User: The target is a DUF5678 domain-containing protein from a Dehalococcoidia bacterium: MTNQDWMERKLEEQRRLYERYGKALERDHTGEFVAISLDGDILLDRKMGKLLRRATDTFGRDNFAMARVGHEAMTEWMSAV

The starting design is a 75-residue minibinder: MSSEERKKEAEQLAARLERLMFLLLESLESKEFSEEMKEELIRKIEKVKEKLEKLPPDDPKVKKVIEEAKDVLQN

Computed backbone of the complex, before any changes:
Amino acid sequence: MTNQDWMERKLEEQRRLYERYGKALERDHTGEFVAISLDGDILLDRKMGKLLRRATDTFGRDNFAMARVGHEAMTEWMSAV
Amino acid sequence: MSSEERKKEAEQLAARLERLMFLLLESLESKEFSEEMKEELIRKIEKVKEKLEKLPPDDPKVKKVIEEAKDVLQN
Repeated sequence: MTNQDWMERKLEEQRRLYERYGKALERDHTGEFVAISLDGDILLDRKMGKLLRRATDTFGRDNFAMARVGHEAMTEWMSAV
Repeated sequence: MSSEERKKEAEQLAARLERLMFLLLESLESKEFSEEMKEELIRKIEKVKEKLEKLPPDDPKVKKVIEEAKDVLQN
């Protein structure tokens, strides 16, 4: 696996998890940070570093993706490049 | 480039910067990320941030993402 391939896969994973589980949060939580486990479990926090620690402790290393809740943040990395 | 086109580009770069920023955060607690992967990610974040900083930053959300990326890069 090349370095570009792993990065693209991680970003696609981030996008897919947000598309599937994060969109429902947009009405009430836009602007907050979200961690989404590979199984679709959700943690929310207004503080990025706190969220990282909570998600690592709760979901385990490499078992989640992070994003900011808001549709603009998730639509712009659809490029194959 | 029109004012509307620059605003759209800034939004696109800010979203890209934010997504890369989260990937870097995840790498801090990851065993899947090599140092080479982290260095490449840092270089991409810096490049996108530099591009974004050259555009008129009228949007508070764009300014916020720039500052958040700086904080993540310093850790």

Where do they meet?

Model: The binder's first helix lies between a helical stretch of the target, including Lys10, Leu11 and Gln14, and the target's strand around Met66. The binder's following loop and second helix cover the target's Trp6 and Met7, and its third helix reaches the target's Met48 and Arg68. All structures and binding outcomes here are computer predictions, not measurements.

User: Is R16K/E18D/E29D a predicted upgrade over the starting design?

Model: Yes, it's an upgrade, and becomes the best design so far. Each mutation shortens a side chain but keeps its charge. The binder's Asp18 preserves the salt bridge to the target's Arg68, while Lys16 gives up contact with the target's Trp77, and Asp29 draws back from the target's Leu52 and Thr56. These contacts don't explain the gain.

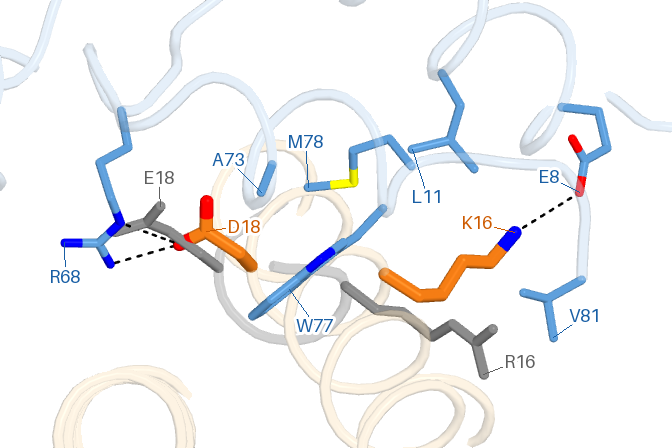
E18D and R16K near the target's Arg68, Trp77 and Leu11, with old side chains gray, new ones orange and target residues blue. Only one of the repeated predictions is pictured each time, with dashes for its possible hydrogen bonds; a bond that most other predictions lack is treated as absent in the text.

User: Which better describes F22K/E26I in the model: a stronger binder than the best design so far, or a weaker one?

Model: A much weaker one. The binder's Phe22 normally nestles among the target's Phe33, Met48, Met66, Ala67 and Arg68, and its Glu26 hydrogen-bonds to the target's Met66 backbone. Charged lysine suits that largely greasy pocket poorly, and an isoleucine side chain cannot hydrogen-bond, which may be why the binder docks differently.

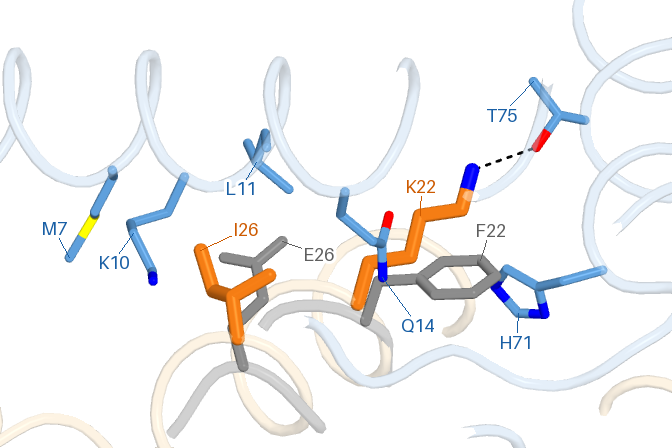
F22K/E26I, with the old binder overlaid on the new pose, near the target's Lys10, Leu11, His71 and Thr75.

User: Would A15G/P56R be expected to strengthen the grip?

Model: Yes, it strengthens predicted binding, and both mutations carry forward. The binder's Gly15 loses alanine's contact with the target's Met78, and position 56 stays off the interface. Elsewhere, the binder's Leu23 and Ser27 now meet the target's Trp6, and its Glu32 pairs with the target's Arg9 instead of Lys10, easing a repulsion from Asp62. That reseating may explain the gain, though neither mutation can be credited alone.

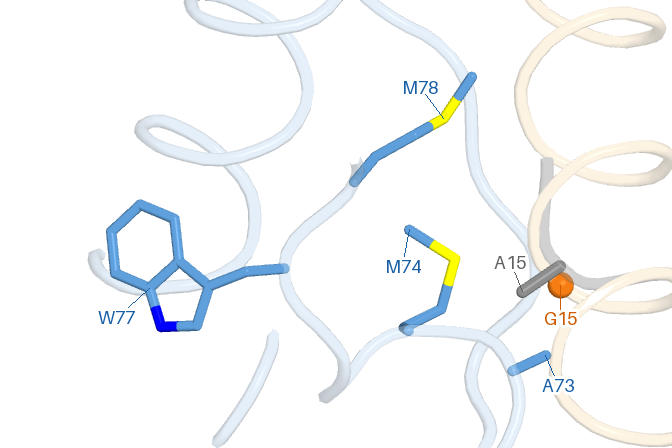
A15G beside the target's Ala73, Met74, Trp77 and Met78.

User: Is Q12V/G15A/E26F a predicted upgrade on this new best design so far?

Model: No, it's a large downgrade, with no reliable placement on the target. The binder's Gln12 had no lasting contact, and Ala15 restores an earlier residue, so suspicion falls on losing Glu26's hydrogen bond.

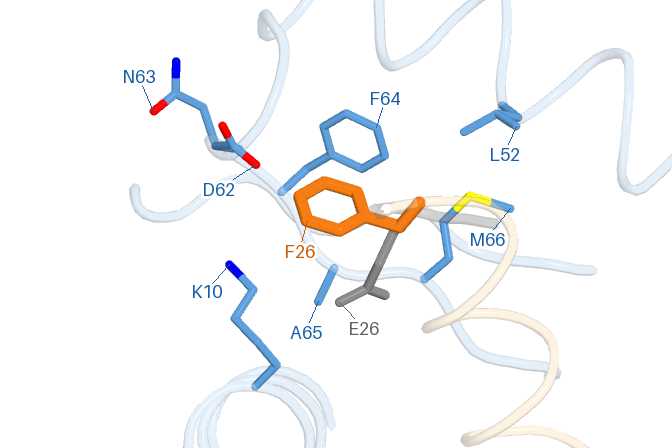
E26F near the target's Phe64, Ala65 and Met66.

User: Is R19D/F33K modelled as a stronger binder or a weaker one?

Model: A weaker one. The binder's Arg19 hydrogen-bonds to the target's Gln14 and Leu11 backbone; the short Asp19 still touches Leu11 but makes none of those bonds. The binder's Lys33 also loses phenylalanine's contact with the target's Trp6. Either loss could matter.

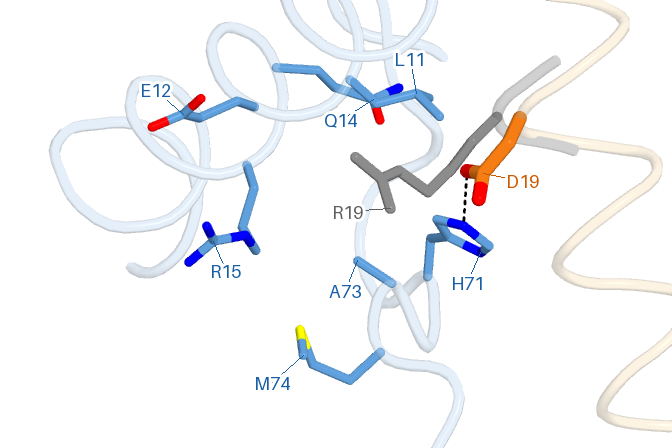
R19D near the target's Leu11, Gln14 and Arg15.

User: Would R19E/M21G/E26F tighten the predicted hold?

Model: No, it loosens it greatly. The binder's Glu19 gains a salt bridge to the target's Arg15, and Phe26 makes broad contact, including with the target's Trp6 and Phe64. That apparently cannot offset the hydrogen bonds lost at both positions and Gly21's lost contact with the target's Met48.

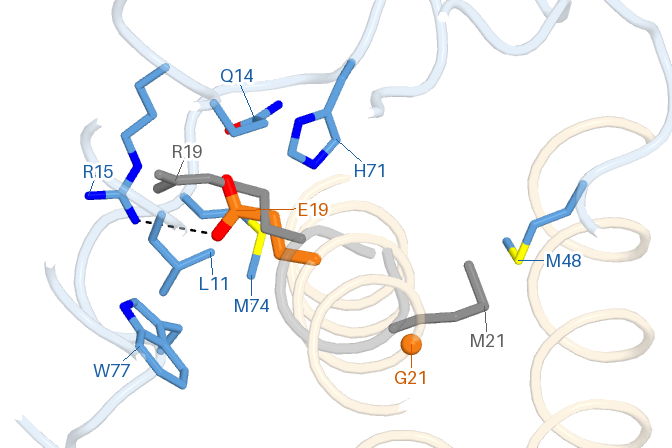
R19E and M21G near the target's Leu11, Arg15 and Met48.

User: Is S27A/M37F an upgrade in the predictions?

Model: No, it's a steep downgrade. The binder's Ala27 only grazes the target's Trp6, while Phe37 meets the target's Asn3 and Trp6, as methionine did. Farther off, the binder's Phe22 loses the target's Arg68, so changes around Trp6 may unsettle the whole helix.

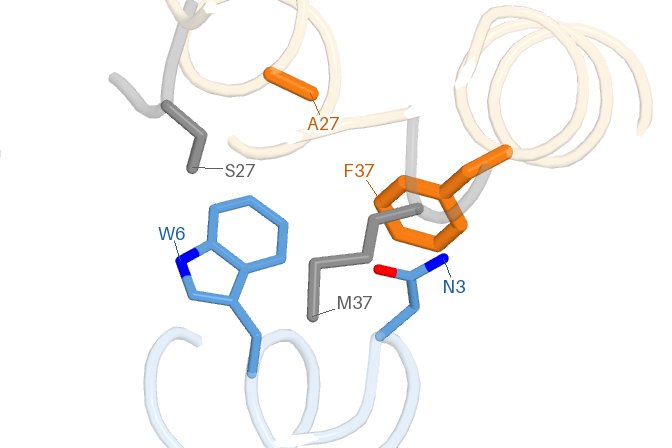
M37F and S27A beside the target's Asn3 and Trp6.

User: Should we expect F22I/E26F to bind more strongly or more weakly?

Model: Much more weakly. The binder's Ile22 stays hydrophobic but no longer reaches the target's Phe33 or Arg68. Phe26 spreads across the target's helix and strand, yet lacks the backbone hydrogen bond. More nonpolar contact does not guarantee a better fit.

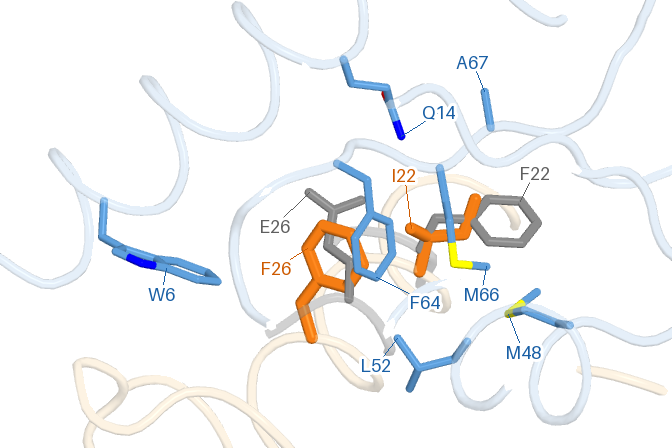
E26F and F22I near the target's Trp6, Met48, Phe64 and Met66.

User: Would R19D/M37F strengthen the modelled grip?

Model: No, it weakens it. The binder's Asp19 hydrogen-bonds to the target's Gln14 but misses the Leu11 backbone, and Phe37 adds contact with the target's Met7. The binder shifts, drawing its Phe22 from the target's Arg68 and its Leu25 from Leu52, which may contribute.

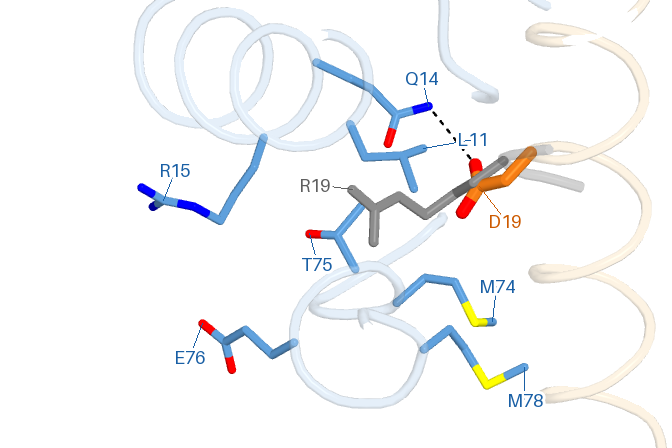
R19D near the target's Leu11, Gln14 and Arg15.

User: Does F22L/F33H/K44R count as a predicted upgrade?

Model: No, it's a major downgrade. The binder's Leu22 keeps most pocket contacts but misses the target's Arg68, His33 stays against the target's Trp6, and Arg44 only brushes the target's Met7. The binder's Glu26, though unchanged, loses its backbone hydrogen bond, so the cost may be partly indirect.

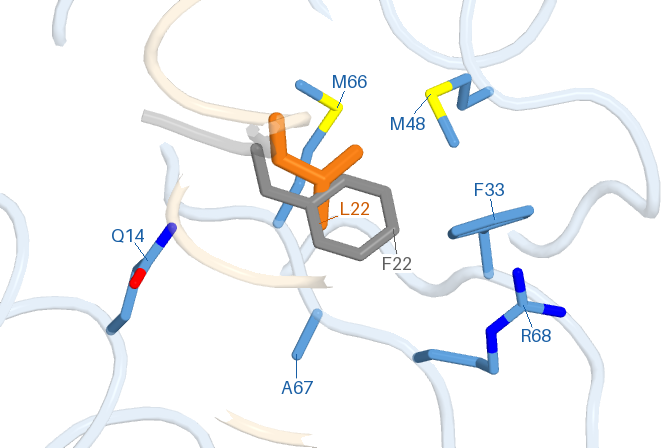
F22L among the target's Phe33, Met48, Met66 and Arg68.

User: Is M21G/F22I/E26F computed to be a stronger binder or a weaker one?

Model: A far weaker one. The binder's Gly21 nearly leaves the target's Met48, Ile22 misses the target's Arg68, and Phe26 cannot bond to the strand. The binder's Arg19 loses its hydrogen bonds too, so both sides of the helix seem less secure.

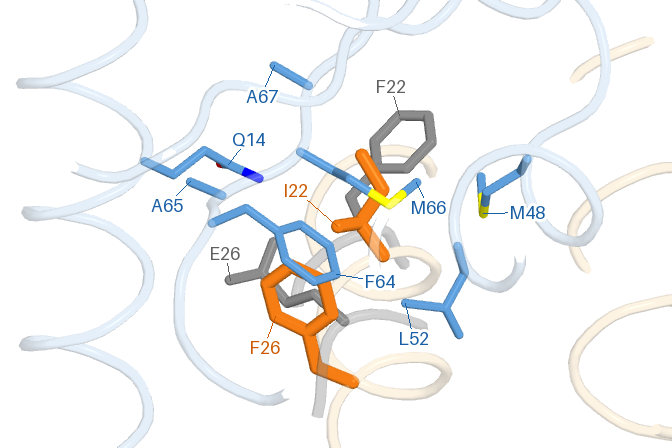
F22I and E26F near the target's Met48, Phe64 and Met66.

User: Would E26F/K70R improve the predicted grip?

Model: No, it weakens it sharply, and the model cannot settle on a bound arrangement. The binder's Lys70 had no lasting target contact and arginine keeps its charge, so losing Glu26 is the likelier cause.

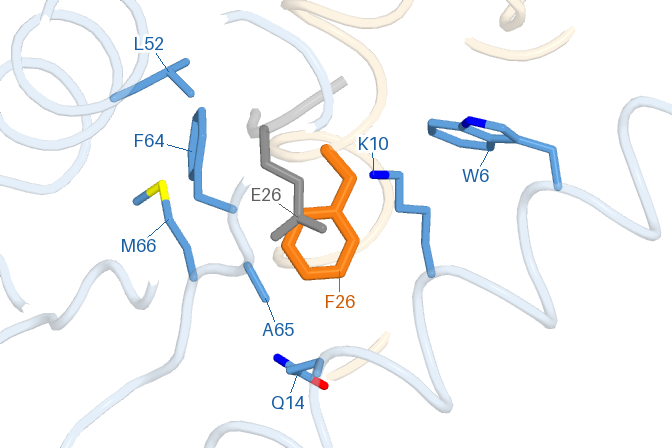
E26F near the target's Lys10, Phe64, Ala65 and Met66.

User: Is E26R/S27G/E36D an upgrade, by prediction?

Model: No, it's a large downgrade. The binder's Arg26 forms salt bridges with the target's Glu13 and Asp62 and bonds to the Phe64 backbone instead of Met66, but sits near the target's like-charged Lys10. Gly27 mostly leaves the target's Trp6, and Asp36 stays peripheral. The binder's Arg19 also loses its hydrogen bonds, so the new pairings may come at the expense of the original fit.

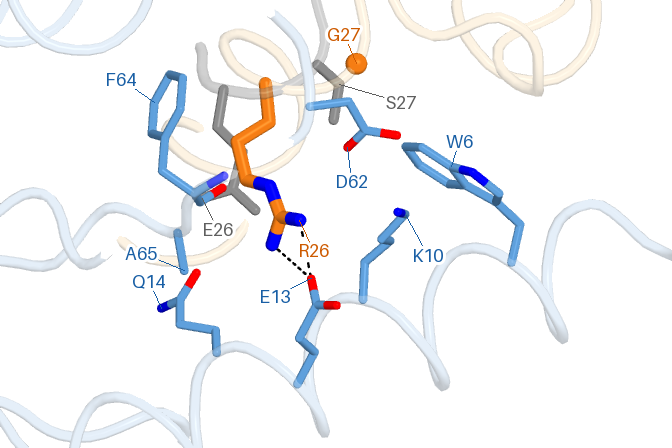
E26R and S27G near the target's Trp6, Lys10, Glu13 and Asp62.

User: Does the model make L23M/E32L/E36L stronger or weaker?

Model: Much weaker. The binder's Met23 keeps leucine's partners, the target's Trp6, Met7, Lys10 and Leu11, and Leu36 remains marginal. Nonpolar Leu32, however, gives up a hydrogen bond to the target's Trp6 and the salt bridge to Arg9. The binder's Arg19 bonds also disappear, leaving several possible causes.

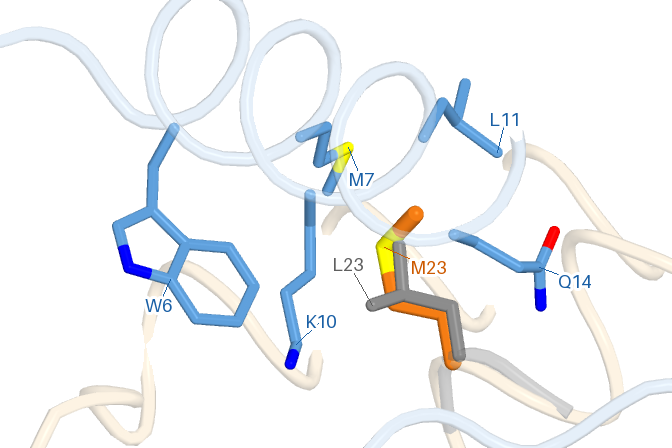
L23M among the target's Trp6, Met7, Lys10 and Leu11.

User: Would F33K/M37F be expected to hold the target more firmly?

Model: No, far less firmly. The binder's Lys33 still touches the target's Trp6 and hydrogen-bonds to Asn3, while Phe37 reaches the target's Met7. But the binder moves, its Leu23 leaving the target's Trp6 and its Arg19 losing the Leu11 backbone bond. The local gains probably disturb the wider fit.

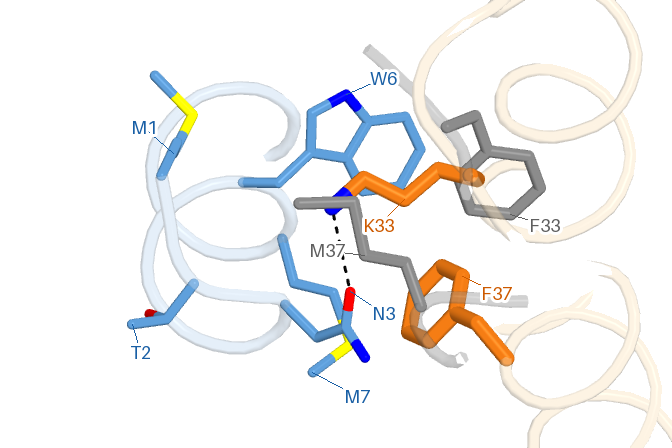
M37F and F33K near the target's Asn3, Trp6 and Met7.

User: Is G15M/R19L/E36L a computed upgrade?

Model: No, it's a severe downgrade. The binder's Met15 reaches the target's His71, and Leu36 has no lasting partner. Leu19 touches the target's Leu11 without arginine's hydrogen bonds, so greasy contact alone seems insufficient there. The binder also slides, breaking its Ser30 bond to the target's Asp62.

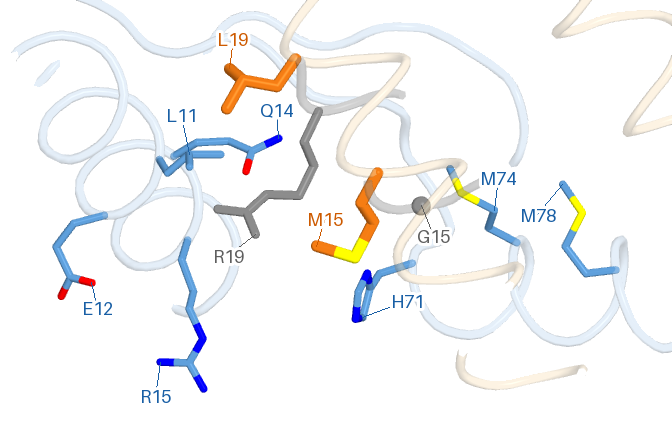
R19L and G15M near the target's Leu11, Gln14 and His71.

User: Which describes E26R/E36Q/K44E in the predictions, stronger or weaker?

Model: Weaker. The binder's Arg26 again pairs with the target's Glu13 and Asp62, close to Lys10. Gln36 is off the interface, and Glu44 still rests against the target's Met7. As in the other Arg26 mutant, the binder's Arg19 loses hydrogen bonds to the target's Leu11 and Gln14, suggesting a similar trade-off.

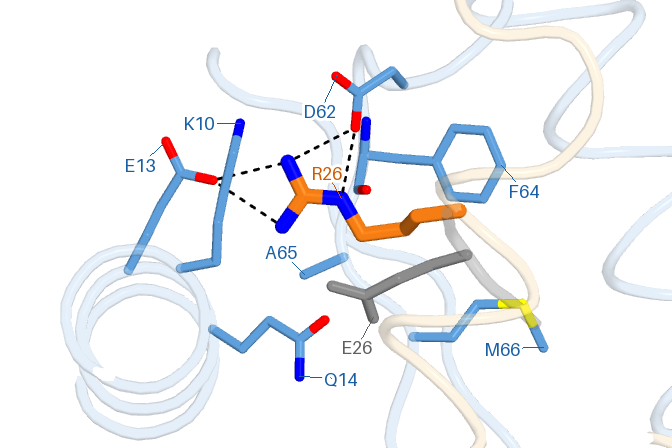
E26R near the target's Lys10, Glu13, Asp62 and Phe64.

User: Which design is best overall?

Model: The one combining R16K/E18D/E29D with A15G/P56R. It is predicted to bind better than the start, with a confidently modelled interface: MSSEERKKEAEQLAGKLDRLMFLLLESLDSKEFSEEMKEELIRKIEKVKEKLEKLRPDDPKVKKVIEEAKDVLQN

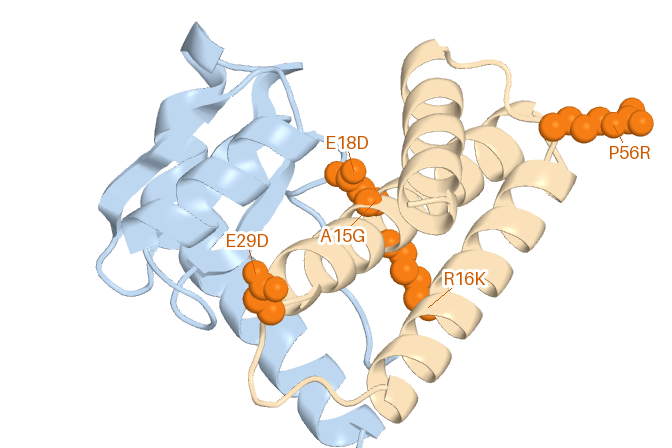
The final complex, with the target pale blue, the binder pale orange and side chains that differ from the start as orange spheres.

User: What does this target want from a binder?

Model: Every mutant combines mutations, so preferences at single positions are inferences. The predictions favor a hydrophobic center on the binder's first helix: Phe22 in the pocket around the target's Phe33 and Met66, Met21 and Leu25 against the target's Met48, and Leu20 and Leu23 against its Leu11.

Around that center, they favor specific polar partners. The binder's Arg19 bonds to the target's Leu11 backbone and Gln14, Glu26 to the target's Met66 backbone, and Glu32 to the target's Trp6 and Arg9. The binder's acidic Asp18 and Glu68 pair with the target's Arg68, while its Ser27, Phe33 and Met37 enclose the target's Trp6.

The predictions disfavor mutants that replace the binder's Arg19 or Glu26, swap its Phe22 for an aliphatic or charged residue, strip Met21 to glycine, or put phenylalanine at 37. Both predicted gains come from changes at or beyond the interface's rim that leave these central residues in place.